The target is a Sushi domain-containing protein from Ditrysia, the group that includes most moths and butterflies. The sequence shown may be just one domain of it, and the binder is a nanobody.

Target sequence: MLVCLRNVELYRGDLSRTKVMEDKRRCGHPAVPPNARVSLSNSDIVPGTLATYECDEGYELFGGHQKECTVRGDWKGDSPFCGT

Starting nanobody: EVQLQASGGGLVQAGGSLRLSCAASGRTDDIKAMAWFRQAPGKEREFVTAIMWSNGKTSYTDSVKGRFTISRDNAKNTVYLEMNSLKPEDTAVYYCATWLRGSSGSHYYGYNYAYWGQGTQVTVSS

Modelled complex:
């Protein structure tokens, strides 16, 4: 069953239909400014993935707290910075 | 409203230096922070460095640490970016940005919204 193929239709559980399809473009890991952390809604960083920024304790976020991986493999949105 | 005027860009050979300045006018009594961002052709605009207005603390993205220095003149509401040991990878339009106290109330969800200058081109040739 685990043929390393992405043939998820072999087991029909009504689960996903994923077609993987083919989104082969991934964004690179988002830049993380100093004193910040980023979390990803999908560790594969495929289009639609959100990068959400939080600052370390004692720092305030300046700019947008979230950016999105586009189908072109680029992030939409600017990275923020954390300052005190 | 606040307005930002960046200047000092130009063409320089690798290893050279440039100094940028960004002067703020308008609602400058409320400035909370000022920062430099840059955008190379075909890339997203990225954070370079910032300075906090209240305590003067600075932060730098890793690729410029040790080469770039931000400073400020509070009386003139101006920040400077000294860029040394420039590399072709530093080629970009450099933008200054500022955040004002209370600016988060200018968005429906309270984001900390920036005001942006027009940018100044820096080109580093090899």

The site spans target strand residues E60 to F62, K67, W75 and F81 to G83, and loop residues including P33, P34, G63, D78 and T84. Numbering runs sequentially along each chain, without an antibody scheme. All structures and outcomes here come from computation, and no affinity has been measured. Each variant carries mutations in the nanobody and is compared with the parent sequence, the best design up to that point.

What does Y111R, in CDR3, do to the starting nanobody?

Prediction: Predicted binding is greatly reduced. Y111 packs against target H65, whereas the arginine variant has no reliable binding pose. A flexible, charged side chain may be a poor substitute for a ring beside this histidine.

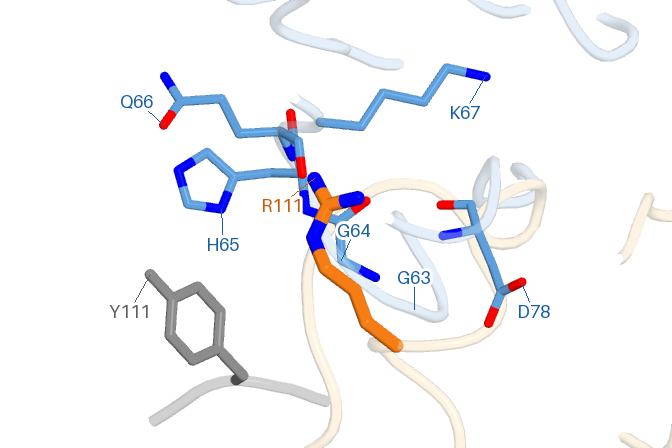
Y111R overlaid on the parent pose near target G63 to K67 and D78, with the old side chain gray, the new one orange and target residues blue. In every panel, a dashed line is a polar contact in that particular model; only those that persist from model to model count as bonds in the text.

How does K32Y, in CDR1, compare with the parent sequence?

Prediction: It is predicted to impair binding. K32 forms a salt bridge with target E60 and lies against target F62, but the variant cannot be placed with confidence. Tyrosine offers packing surface without a positive charge, so losing the ion pair is a plausible cause.

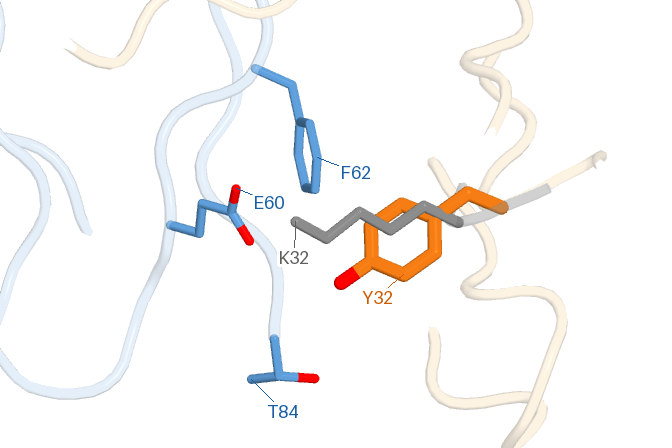
K32Y with target E60, F62 and T84.

What happens with K57R, in CDR2?

Prediction: Predicted binding is improved. Both lysine and arginine only graze target T84, and the charge stays the same, so the contacts do not explain the gain. This variant becomes the parent sequence.

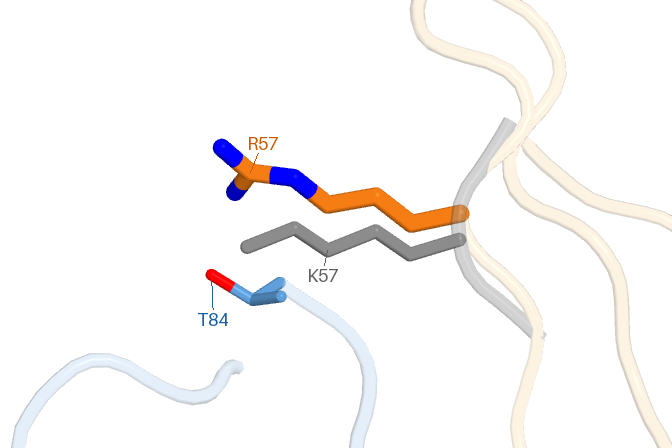
K57R beside target T84.

What is the effect of Y109D, in CDR3?

Prediction: A large reduction in binding is predicted. Y109 rests on target H65, and with aspartate no dependable pose emerges. The short acidic side chain probably cannot replace the ring's packing surface.

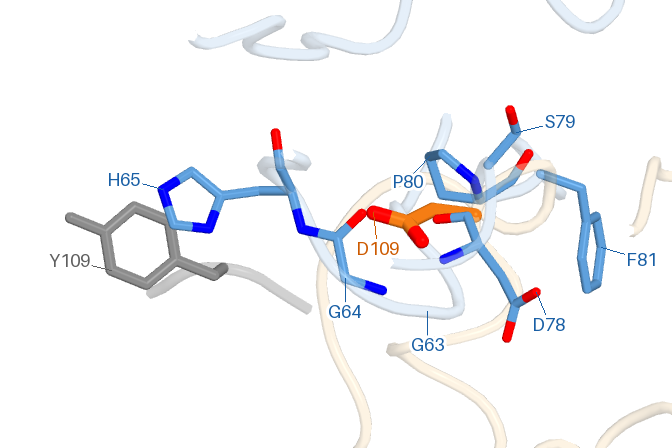
Y109D on the parent pose, near target G63 to H65 and D78 to F81.

How do A33Y in CDR1 and W99Y in CDR3 fare together?

Prediction: The pair is predicted to impair binding severely. In the parent, A33 packs on target F62, and W99 on target F62 and F81. Y33 keeps its contact and hydrogen-bonds to the backbone of target G63, but Y99 lies against G63 instead of the phenylalanines.

The whole pose shifts. Binder F47 leaves target P33 and P34, binder A50 leaves target F81, and both move onto F62, while binder R57 gains a salt bridge with target E60. These new contacts apparently fail to make up for the original hydrophobic fit, though neither mutation can be blamed individually.

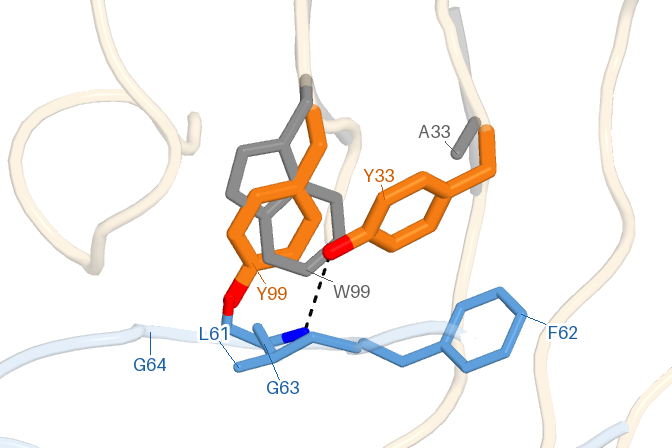
W99Y and A33Y near target L61 to G64, with the parent overlaid on the variant's pose.

What follows from pairing W99V with G110R, both in CDR3?

Prediction: Predicted binding falls sharply, and the pose becomes uncertain. Valine is much smaller than the tryptophan that covers target F62 and F81, while arginine adds bulk where glycine just brushes target L61. Either lost packing or a distorted loop could be responsible.

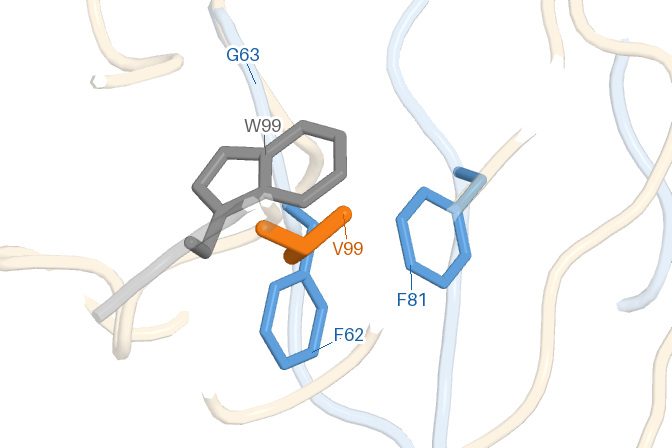
W99V on the parent pose, with target F62, G63 and F81.

What about W99F combined with Y111E?

Prediction: Predicted binding is much reduced, with no trustworthy pose. In the current parent, Y111 packs on target F62 and makes backbone hydrogen bonds with target L61 and G63. Glutamate replaces its ring with a charge, whereas phenylalanine at 99 keeps an aromatic group available for target F62 and F81. Chemistry points more toward Y111E, but this variant cannot separate the two.

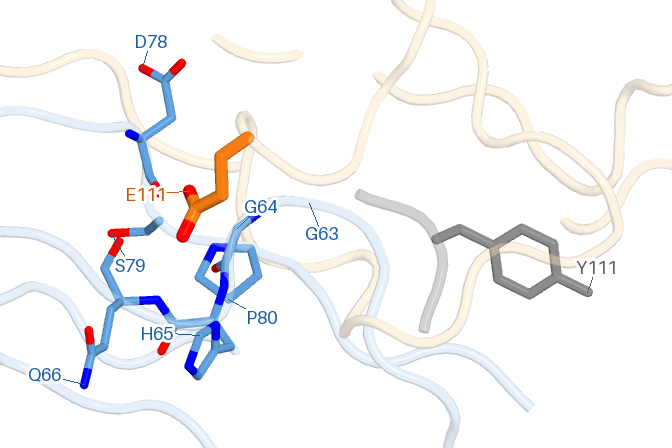
Y111E on the parent pose, near target G63 to Q66 and D78 to P80.

How does binding respond to N55D in CDR2 together with Y111P?

Prediction: The combination is predicted to impair binding. Residue 55 skims target T84 before and after. P111 keeps no stable target contact, giving up tyrosine's links to L61, F62 and G63, and binder F47 loses target P33. Proline lacks both an aromatic ring and a backbone NH, which could explain the lost contacts, although N55D may also contribute.

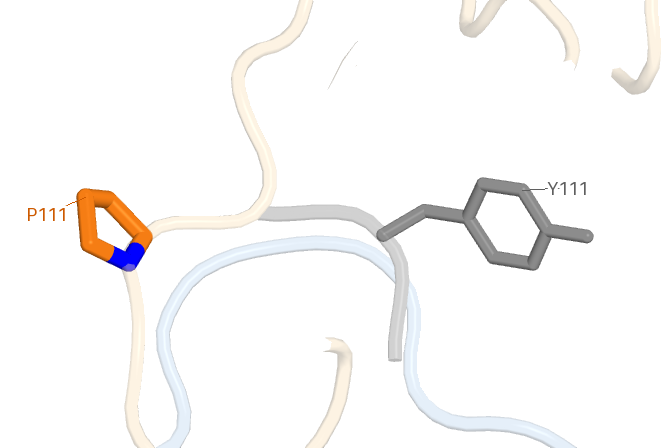
Y111P with the parent overlaid on the variant's pose and no target residue near enough to be drawn.

What results from A35R in CDR1 plus Y111N?

Prediction: A steep drop in binding is predicted, and the nanobody has no convincing placement. A35 lies at the edge of target F81, where a long, charged arginine may not fit. Asparagine at 111 could in principle retain the backbone hydrogen bonds but lacks the ring that meets target F62. Their separate effects are unknown.

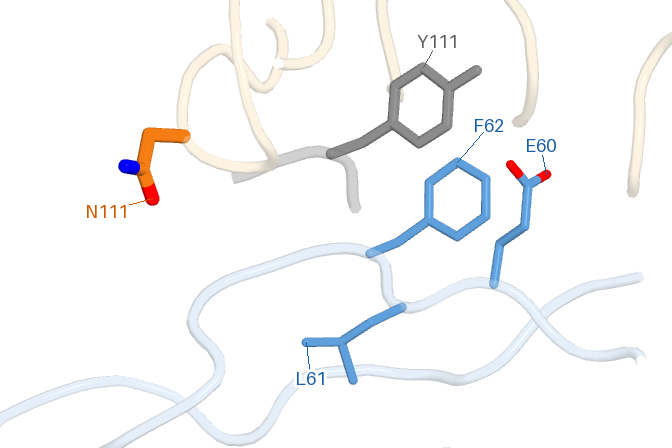
Y111N on the parent pose, with target E60, L61 and F62.

What does the combination of K32R and Y111R do?

Prediction: It is predicted to impair binding greatly, leaving no reliable pose. K32R preserves the charge that pairs with target E60, while Y111R removes the ring beside target F62. Y111R was already damaging alone in the starting nanobody, so this result says little about arginine at 32.

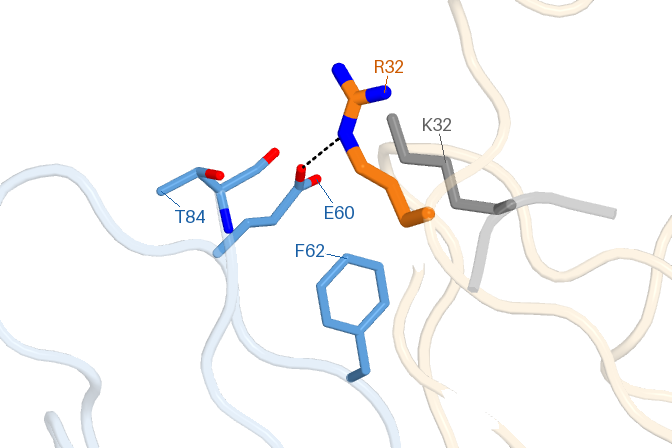
K32R with target E60, F62 and T84.

What is the outcome of A50I, in CDR2?

Prediction: Predicted binding is strongly reduced. The methyl group of A50 sits against target F81, and the isoleucine variant yields no credible pose. Both residues are hydrophobic, which suggests that there is too little room for a larger, branched side chain.

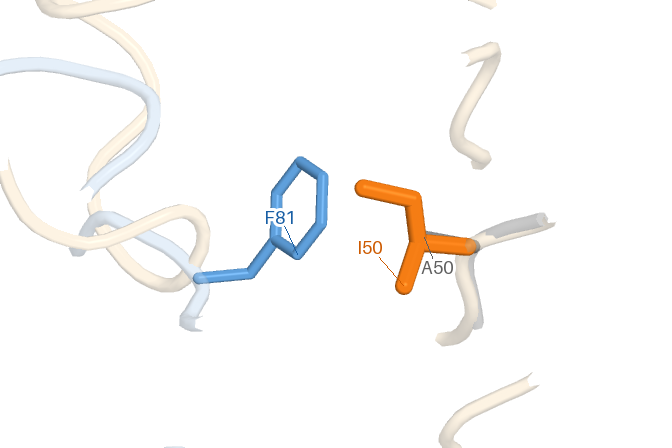
A50I on the parent pose, beside target F81.

How does Y109Q affect the parent sequence?

Prediction: Here predicted binding drops a long way. Y109 packs against target H65, but the complex with glutamine is not confidently modelled. Since neutral glutamine and acidic aspartate both fare badly, loss of the ring is a likelier explanation than charge alone.

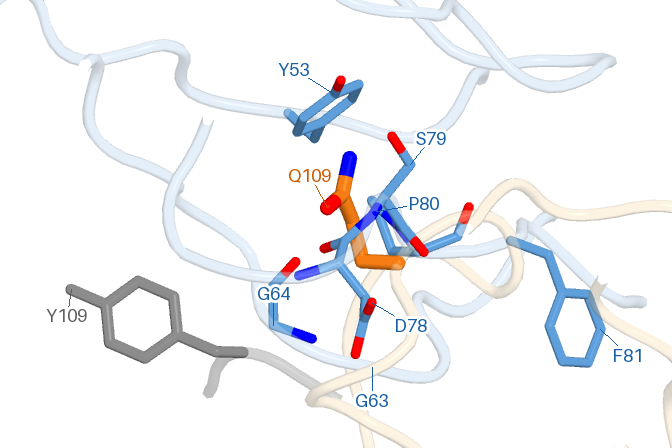
Y109Q on the parent pose, near target Y53, G63, G64 and D78 to F81.

What happens when N55R accompanies W99F?

Prediction: The pair is predicted to improve binding. F99 keeps tryptophan's packing on target F62 and F81 and adds target G63. R55 makes no lasting target contact, where asparagine grazed T84. Elsewhere, binder R57 now packs on target T84, while binder R101 gains a salt bridge and binder N112 a hydrogen bond, both with target E60.

The smaller ring may let CDR3 settle more closely, but the gain belongs to the pair, since neither mutation is tried alone. The result does suggest that Y111E was the main problem in the earlier W99F variant. Both mutations join K57R in the parent sequence.

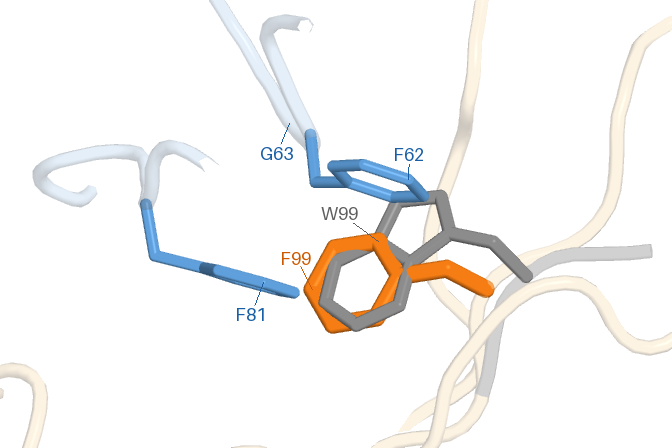
W99F with target F62, G63 and F81.

How does the new parent respond to A33M with R57G?

Prediction: Predicted binding is heavily reduced, and no pose is well supported. Methionine may crowd target F62, against which A33 packs, while glycine removes the side chain resting on target T84. Both larger residues tried at 33 accompany poor outcomes, but each comes with another mutation.

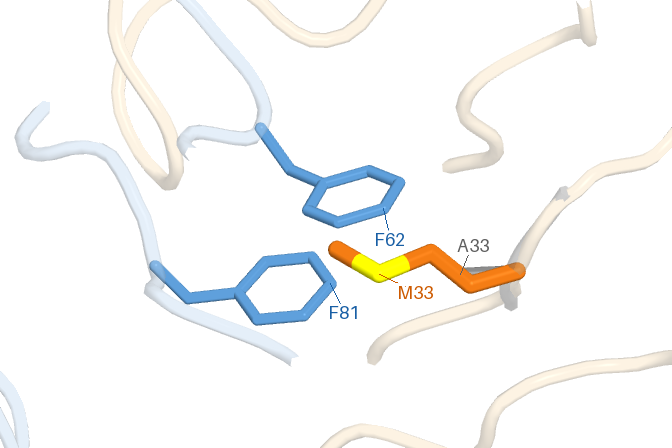
A33M on the parent pose, with target F62 and F81.

What does N112D, in CDR3, change?

Prediction: It is predicted to impair binding markedly. N112 hydrogen-bonds to target E60 and to the backbone of target L61, packs on target F62, and pairs its backbone with that of target G63. D112 merely packs on G63, and binder R101 loses its salt bridge with E60. Aspartate has nearly the same shape, but its side chain cannot donate hydrogen bonds and probably repels E60.

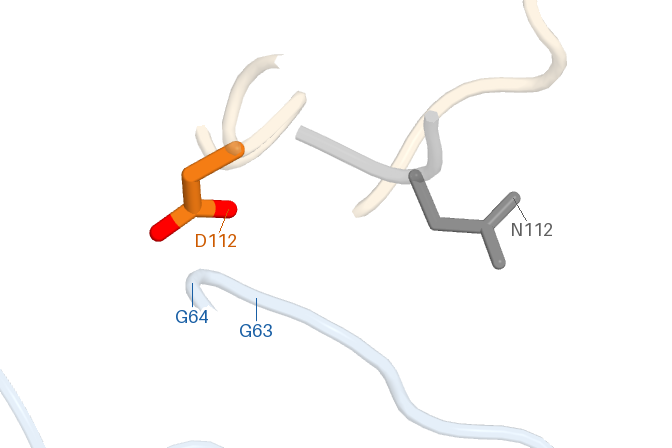
N112D near target G63 and G64, with the parent overlaid on the variant's pose.

And what of R101L, also in CDR3?

Prediction: The predicted loss of binding is large. R101 forms a salt bridge with target E60, whereas leucine holds no steady contact with the target. Binder R45 also loses its packing on target D78, and binder N112 its hydrogen bond to the backbone of target L61. The ion pair therefore seems to help hold the wider interface in place.

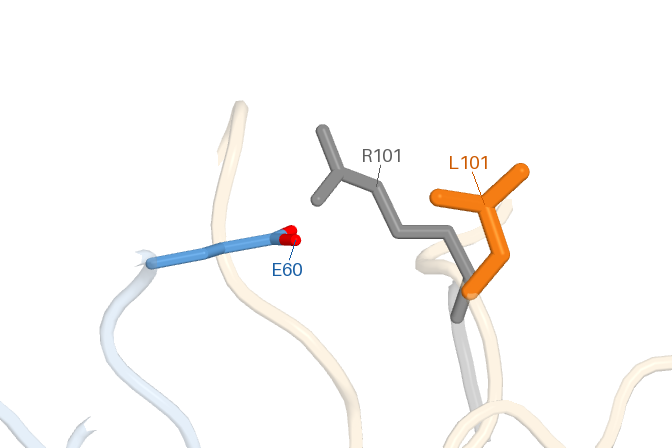
R101L beside target E60.

How does M52Y in CDR2 fare alongside F99Q?

Prediction: Predicted binding is far weaker, without a dependable pose. M52 fits against target F62, G83 and T84, and F99 against target F62, G63 and F81. A rigid tyrosine may not fit where flexible methionine does, and glutamine brings a polar group to an aromatic patch. Either or both could account for the loss.

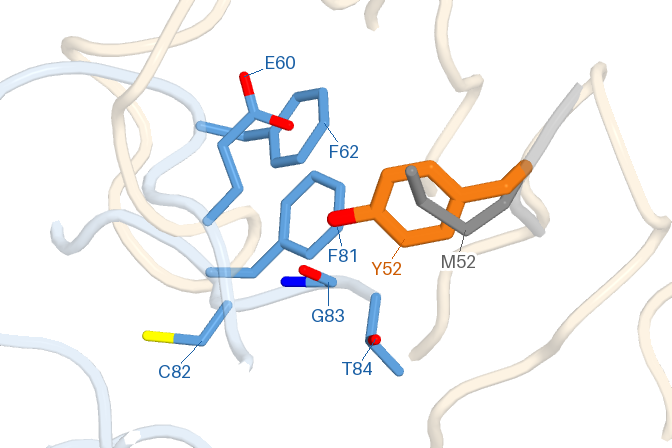
M52Y on the parent pose, with target E60, F62 and F81 to T84.

The best design overall carries N55R, K57R and W99F. Its predicted binding is greatly improved over the start, and its interface is modelled with confidence.

Final nanobody: EVQLQASGGGLVQAGGSLRLSCAASGRTDDIKAMAWFRQAPGKEREFVTAIMWSRGRTSYTDSVKGRFTISRDNAKNTVYLEMNSLKPEDTAVYYCATFLRGSSGSHYYGYNYAYWGQGTQVTVSS

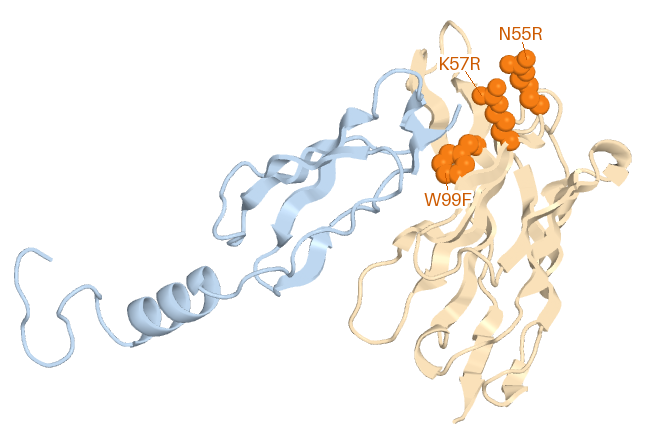
The final complex, with the target pale blue, the binder pale orange and the side chains at N55R, K57R and W99F as orange spheres.

The predictions favor a close hydrophobic fit around target F62 and F81, using an aromatic binder residue at 99, methionine at 52, and small residues at 50 and probably 33. Binder K32 also packs on F62. Beside this patch, target E60 is best served by a positive side chain at binder 101 and a neutral hydrogen-bond donor at 112, whose backbone pairs with target G63.

Arginine is favored at binder 57, by target T84. The framework contributes too, although no variant tests it: binder F47 covers target P33, P34 and F81, binder R45 and W116 meet target D78, and binder E44 pairs with target K67.

The predictions argue against extra bulk at binder 50, an acid at 112, removing the charge at 32 or 101, and replacing the tyrosines at 109 and 111 with the non-aromatic residues tried, even though neither tyrosine is among the final design's main contacts.